The target is a DUF59 domain-containing protein from Halobacteria.

Target sequence: MSLLGGSEPEFDPVDAFTPDHLPEPGPFVREHDVLAGARHATVHEHVTDAFEEHDVYDATFGYNLARLSLDPRHPDAGFRYAEAADNGSDDVVLRVEFTPTTAFCPQAEPLAVGALRALRSTSEITHDAVELRIAERADNADQINERLATLSADGP

Starting minibinder: GYTIEIEISEPEYDGEDYILIELYVYEDGEEIYYNAAALEADASDERIERSIYFLKKNAENELQ

Every structure and binding effect described here was computed, and none was measured.

## Variant 1: A37L+A38Q

Both alanines sat on the binder's third strand, Ala37 against the target's Ala59 and Thr60, and Ala38 against its Phe104 and Pro106. A37L+A38Q was evaluated for its predicted effect on binding, and the call was unfavorable.

The variant could not be placed reliably on the target. Larger side chains may have crowded a close-fitting strand, though either change could have been responsible. The starting design remained the current lead.

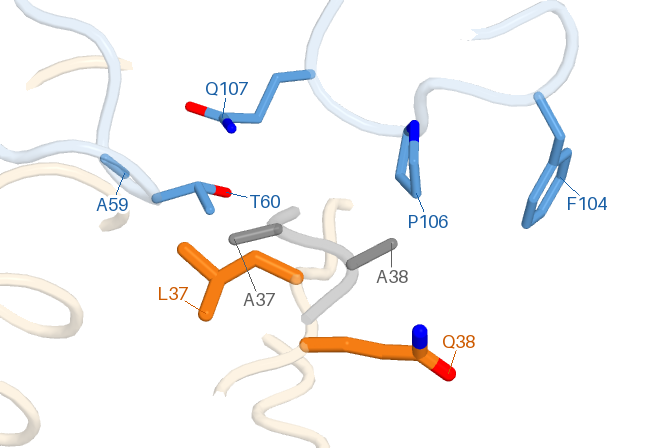
A37L+A38Q, with old side chains in gray, new ones in orange, and target residues Ala59, Thr60, Phe104, Pro106 and Gln107 in blue. Here and below, any dashes link polar atoms that lie close in one sampled model; some don't hold up in repeat predictions, and the text doesn't count them.

## Variant 2: N61W

Asn61, near the end of the binder's helix, hydrogen-bonded to the backbone of target Asp55. Predicted binding after N61W was greatly improved.

Trp61 lay against the target's His54, Gly114, Arg117 and Ala118. It hydrogen-bonded to the Gly114 backbone and, through its own backbone, to Arg117. Binder Tyr33 also reached target Pro110, and binder Glu62 formed a salt bridge with target Arg147, while the binder's Tyr13, Leu20 and Asn58 lost some packing. The broad indole ring probably covered a surface that asparagine could not, helped by the room a glycine leaves on a helix. This variant became the current lead.

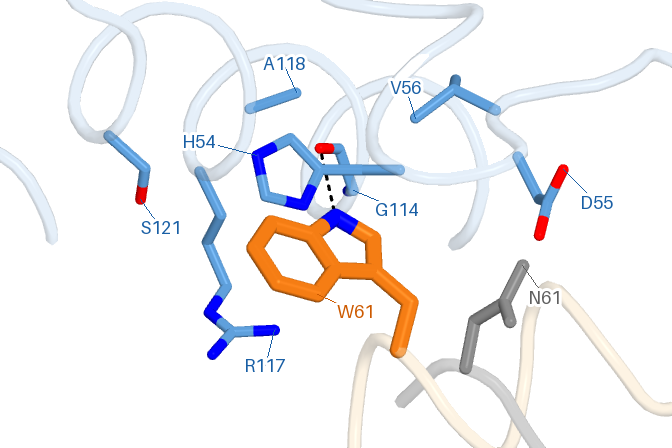
N61W among target residues including His54, Asp55, Gly114, Arg117 and Ala118.

## Variant 3: N58Q

One helical turn earlier, binder Asn58 hydrogen-bonded to the backbone of target Tyr57. Relative to the current lead, N58Q improved modelled binding.

Gln58 kept that bond, added one to target Gln107, and rested against the target's Gln107, Pro110 and Leu111. Binder Asn35 shifted from target Pro110 to Pro106 and Gln107, bonding to the latter's backbone, while binder Tyr33 and Phe54 gave up some packing. The extra methylene likely let the amide bridge the target's loop and helix. N58Q was carried forward with N61W.

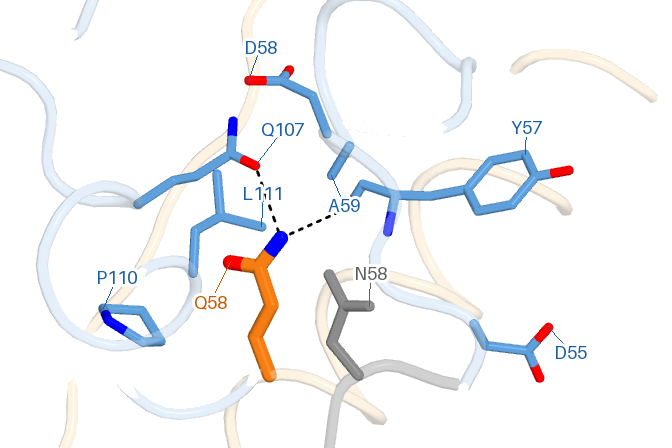
N58Q with nearby target residues, including Tyr57, Gln107, Pro110 and Leu111.

## Variant 4: E16F

Glu16, in a binder loop, only grazed the target's Met1 and Ser2. With E16F applied, binding was predicted to go down sharply.

No dependable bound arrangement emerged, and such faint original contacts do not explain the drop. Replacing a charged loop residue with an aromatic one may have disturbed the binder itself. Glu16 stayed.

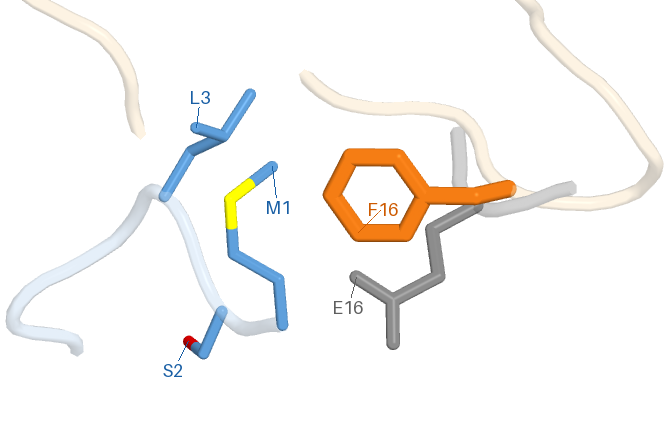
E16F overlaid on the earlier design's pose, near target Met1, Ser2 and Leu3.

## Variant 5: L39S

Leu39, on the binder's third strand, leaned on target Thr60. The L39S variant was predicted to bind much worse.

Its position on the target was uncertain. Serine is small and polar, so it may have removed hydrophobic support for the strand within the binder as well as the packing against the target. The change was dropped.

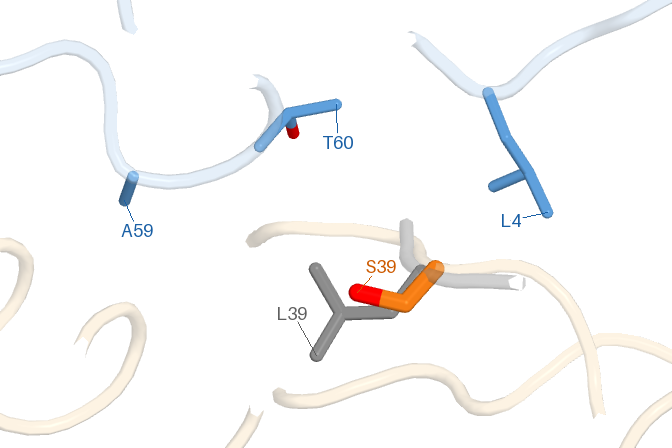
L39S superimposed on the earlier design's pose, with target Leu4, Ala59 and Thr60.

## Variant 6: K57Q

Next came K57Q, at a binder helix position in light contact with the target's His54 and Asp55. Computed binding was greatly diminished by it.

The complex was too uncertain for new contacts to be read. The target is acidic, and a positive charge near its Asp55 may have mattered more than the light contact suggested, since electrostatic attraction does not require tight packing. Lys57 was retained.

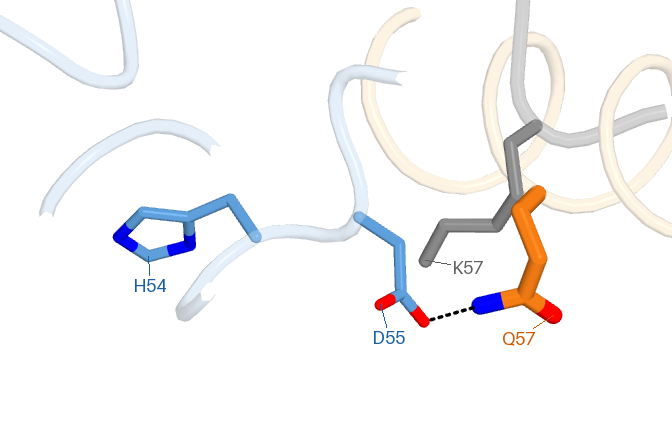
K57Q beside target His54 and Asp55.

## Variant 7: L39A+Q58H

Binder Leu39 touched target Thr60, while binder Gln58 hydrogen-bonded to the target's Tyr57 backbone and Gln107. When L39A+Q58H was evaluated, the prediction for binding was unfavorable.

Ala39 lost target Thr60 and merely brushed Leu4. His58 preserved the Tyr57 bond and the packing on target Gln107, Pro110 and Leu111, but both it and binder Asn35 lacked their former hydrogen bonds to Gln107. Either the shortened strand residue or the thinner polar network could account for the decline. Neither change was kept.

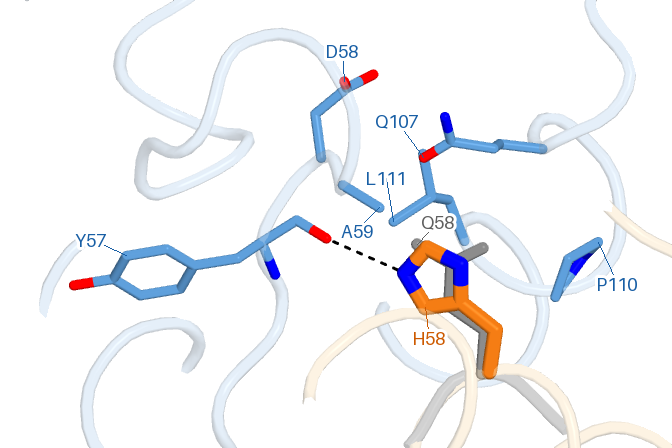
Q58H with target residues including Tyr57, Gln107, Pro110 and Leu111.

## Variant 8: A38E+E62M

In the current lead, the backbone of binder Ala38 hydrogen-bonded to target Thr60. Glu62, on the binder's helix, formed a salt bridge and a backbone hydrogen bond with target Arg147, but also lay against target Pro110 and the similarly charged Glu109. The modelled effect of A38E+E62M was to improve binding.

Glu38 made the same backbone bond as alanine. Met62 nestled against the target's Glu109, Pro110, Val113 and Arg147. Relief of charge repulsion, together with added nonpolar contact, plausibly outweighed the lost salt bridge, although neither change was tested alone. Both entered the current lead.

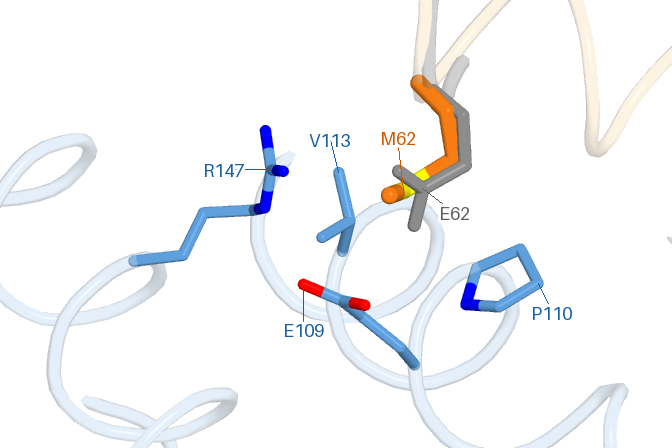
E62M with target Glu109, Pro110, Val113 and Arg147.

## Variant 9: E10L

Glu10 sat in a binder loop with no consistent target contact. With E10L applied, binding was expected to stay flat.

Leu10 did not engage the target either, so the added hydrophobic surface presumably had nothing to cover. The current lead stood.

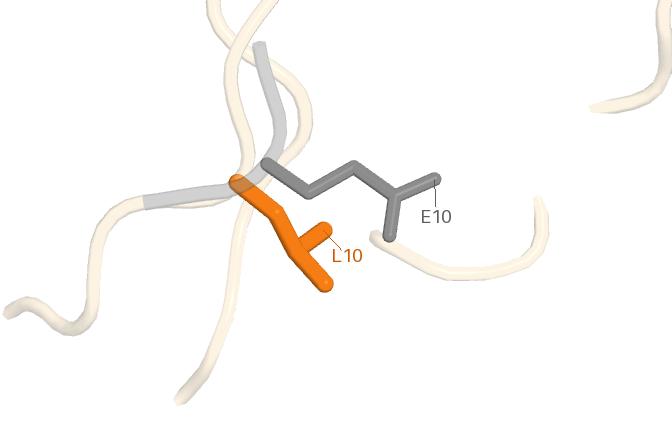
E10L, with no target residue near enough to show.

## Variant 10: Y26F

Tyr26, on the binder's second strand, also lay outside the interface. The Y26F variant was predicted to bind about equally well.

Phe26 made no lasting target contact, suggesting that the lost hydroxyl had no role in recognition. The change was not adopted.

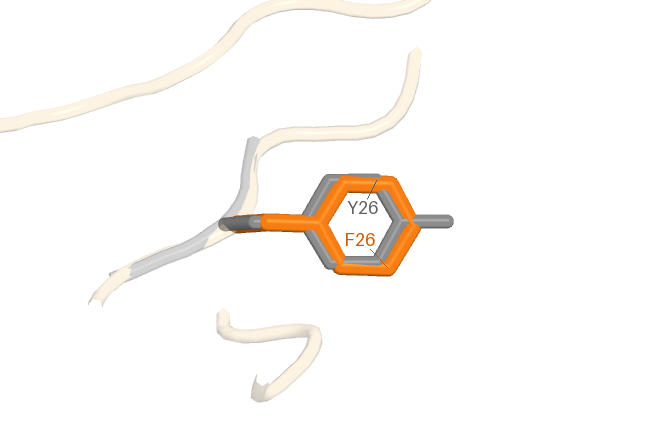
Y26F, with no target residue within drawing range.

## Variant 11: E30I

E30I altered a residue on the binder's third strand that had no regular partner on the target. Computed binding was essentially unaffected by it.

Ile30 found no partner either. Isoleucine generally suits strands, but that preference apparently added nothing here, and Glu30 stayed.

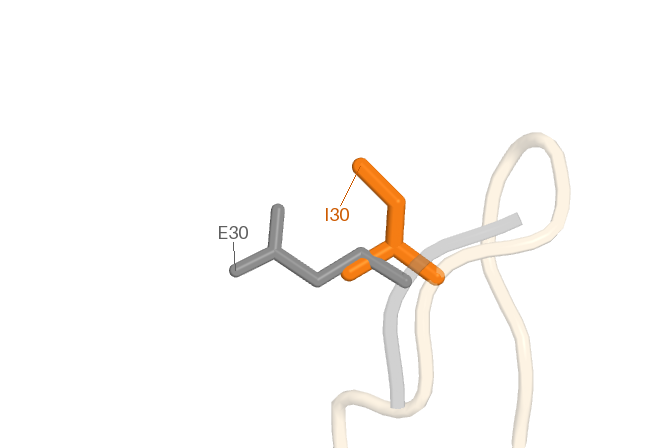
E30I, too far from the target for any of its residues to appear.

## Variant 12: E40M

Glu40, in the binder loop after the third strand, skimmed target Ser2. E40M was evaluated for its predicted effect on binding, and the call was neutral.

Met40 lightly touched the target's Leu4 and Gly6, and binder Arg47 gained a hydrogen bond to the backbone of target Ala59. The target's N-terminal stretch, rich in glycine and serine, may be too flexible to reward such contact. The current lead was kept.

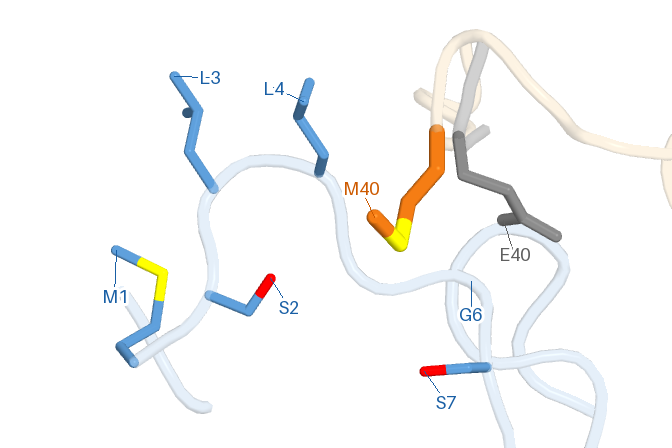
E40M near target N-terminal residues including Ser2, Leu4 and Gly6.

## Variant 13: E5R+E40P

Glu5, on the binder's first strand, had no stable target contact, and binder Glu40 had only its faint one with target Ser2. Predicted binding after E5R+E40P was about unchanged.

Arg5 remained out of contact, while Pro40 settled against the target's Leu4 and Gly6. Even firmer packing on this stretch seemed to bring little, unless the two changes offset each other. Neither was carried forward.

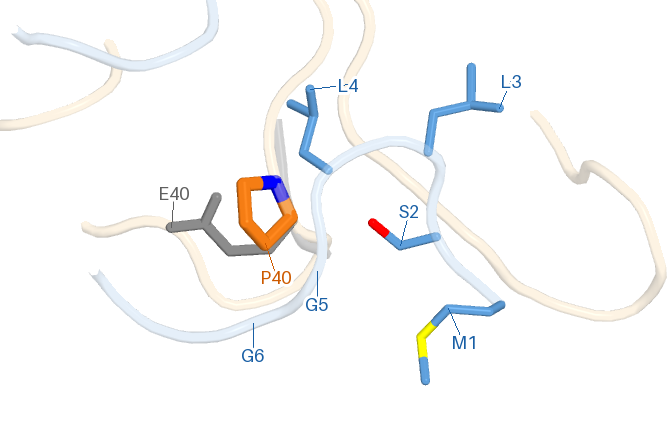
E40P alongside target residues Met1 through Gly6.

## Variant 14: E40I

E40I put a branched hydrophobic residue at the same binder loop position, again replacing the glutamate near target Ser2. Relative to the current lead, it did essentially nothing to modelled binding.

Ile40 just reached target Gly5, and binder Arg47 again bonded to the backbone of target Ala59. With such different side chains faring alike, position 40 appeared to be a tolerant edge site. Glu40 remained.

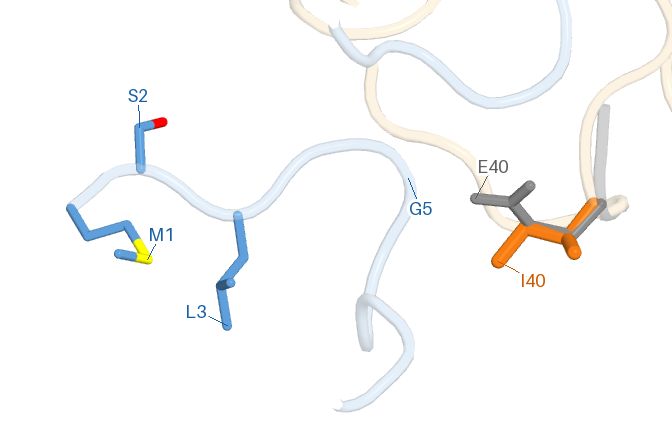
E40I with target Met1, Ser2, Leu3 and Gly5.

## Variant 15: R50L

Arg50, on the binder's helix, made only glancing contact with target Tyr57 in the current lead. With R50L applied, binding was predicted to hold level.

Leu50 had no persistent target contact. Binder Arg47 gained the bond to the target's Ala59 backbone, while binder Leu39 slipped off target Thr60. The arginine was probably dispensable, and the result hinted that Leu39 mattered for more than that one contact. R50L was not kept.

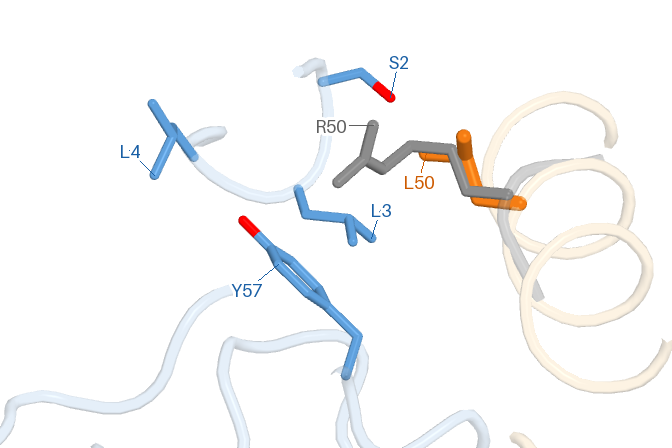
R50L with target Ser2, Leu3, Leu4 and Tyr57.

## Variant 16: Q58L

Binder Gln58 combined hydrogen bonds to the target's Tyr57 backbone and Gln107 with packing against Gln107, Pro110 and Leu111. The Q58L variant was computed to bind far worse.

Leu58 preserved the packing, and binder Tyr33 picked up target Pro110, but both hydrogen bonds vanished. Leucine likely covered polar target groups without offering them a partner. That reading also fits asparagine and histidine, which bonded to Tyr57 but not Gln107, in designs that trailed their glutamine counterparts. Gln58 stayed.

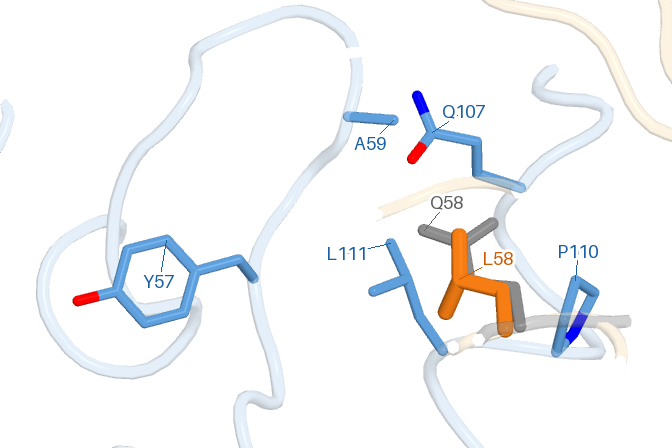
Q58L amid target Tyr57, Ala59, Gln107, Pro110 and Leu111.

## Variant 17: A37F+Y53F

Binder Ala37 fitted against the target's Ala59 and Thr60, while Tyr53, on the binder's helix, touched and hydrogen-bonded to target Asp55. Predicted binding was severely diminished by A37F+Y53F.

Phe37 kept alanine's contacts and reached target Gln107. However, binder Glu38 lost its backbone bond to target Thr60, and binder Asn35 left target Gln107 for the Pro106 backbone. Phe53 still touched Asp55 but could not hydrogen-bond to it, although binder Lys57 gained a salt bridge there. The bulky ring at 37 may have displaced the strand, and the missing hydroxyl at 53 may also have hurt. Both changes were discarded.

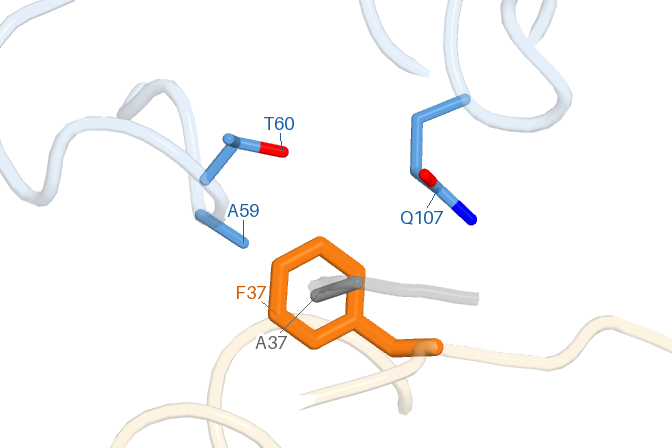
A37F against target Ala59, Thr60 and Gln107.

## Variant 18: A37E+R50N

This pair replaced binder Ala37, next to target Ala59 and Thr60, and binder Arg50, at the fringe of target Tyr57. A37E+R50N was evaluated, and the prediction for binding was strongly unfavorable.

Glu37 touched Ala59 and hydrogen-bonded to Thr60, while Asn50 had no regular contact. The backbone of binder Ala36 gained a bond to target Gln107, but binder Glu38 again lost its Thr60 bond, and binder Asn35 again moved from Gln107 to Pro106. The repeated pattern suggests that a larger residue at 37 shifted the strand, though a contribution from R50N cannot be excluded. The current lead stood.

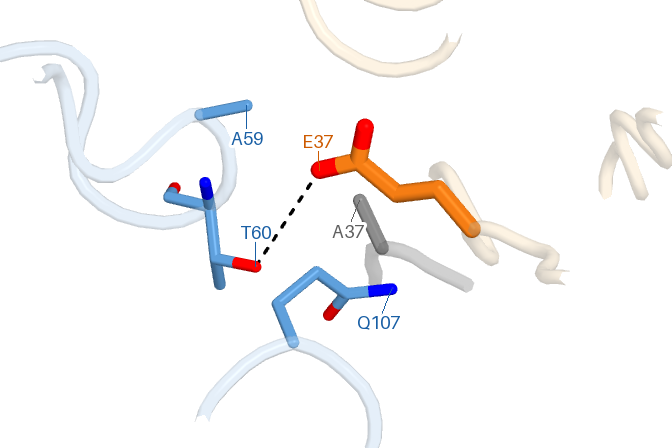
A37E next to target Ala59, Thr60 and Gln107.

## What the predictions favor

The best design overall carried A38E+N58Q+N61W+E62M. It had a confidently modelled interface and was predicted to bind far better than the start.

Final sequence: GYTIEIEISEPEYDGEDYILIELYVYEDGEEIYYNAAELEADASDERIERSIYFLKKQAEWMLQ

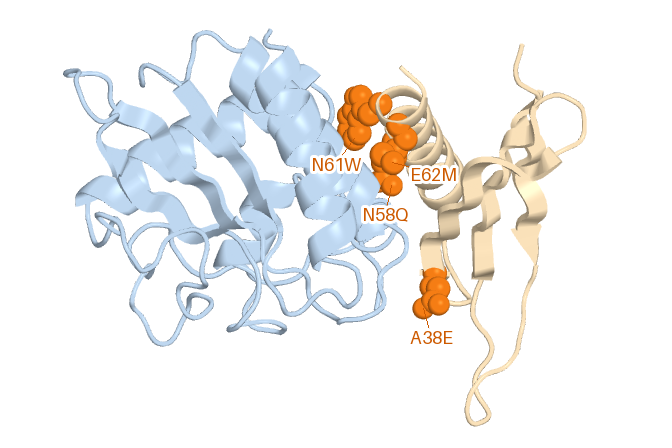
The whole final complex, with the target in pale blue, the binder in pale orange, and side chains that differ from the start as orange spheres.

The predictions favor a binder helix spanning the target's Asp55 to Ala59 loop and its Gln107 to Arg117 helical stretch. The clearest preferences are a large aromatic at binder position 61, over target Gly114, and glutamine at 58, hydrogen-bonding to both target Tyr57 and Gln107. Lysine is favored at 57, near target Asp55. An uncharged, flexible residue at 62 and tyrosine at 53 also look suitable, though that evidence came from paired changes. Binder Phe54 and Leu55 covered target Ala59 but were never varied.

On the binder's third strand, the predictions favor leucine at 39 and probably a small residue at 37, which appears to preserve the bonds from binder Asn35 to target Gln107 and from the backbone at 38 to target Thr60. They argue against bulk at 37, serine at 39, a nonpolar residue at 58, losing the charge at 57, and phenylalanine at 16. Binder positions 5, 10, 26, 30, 40 and 50 each tolerated substitution, but offered no predicted gain in binding.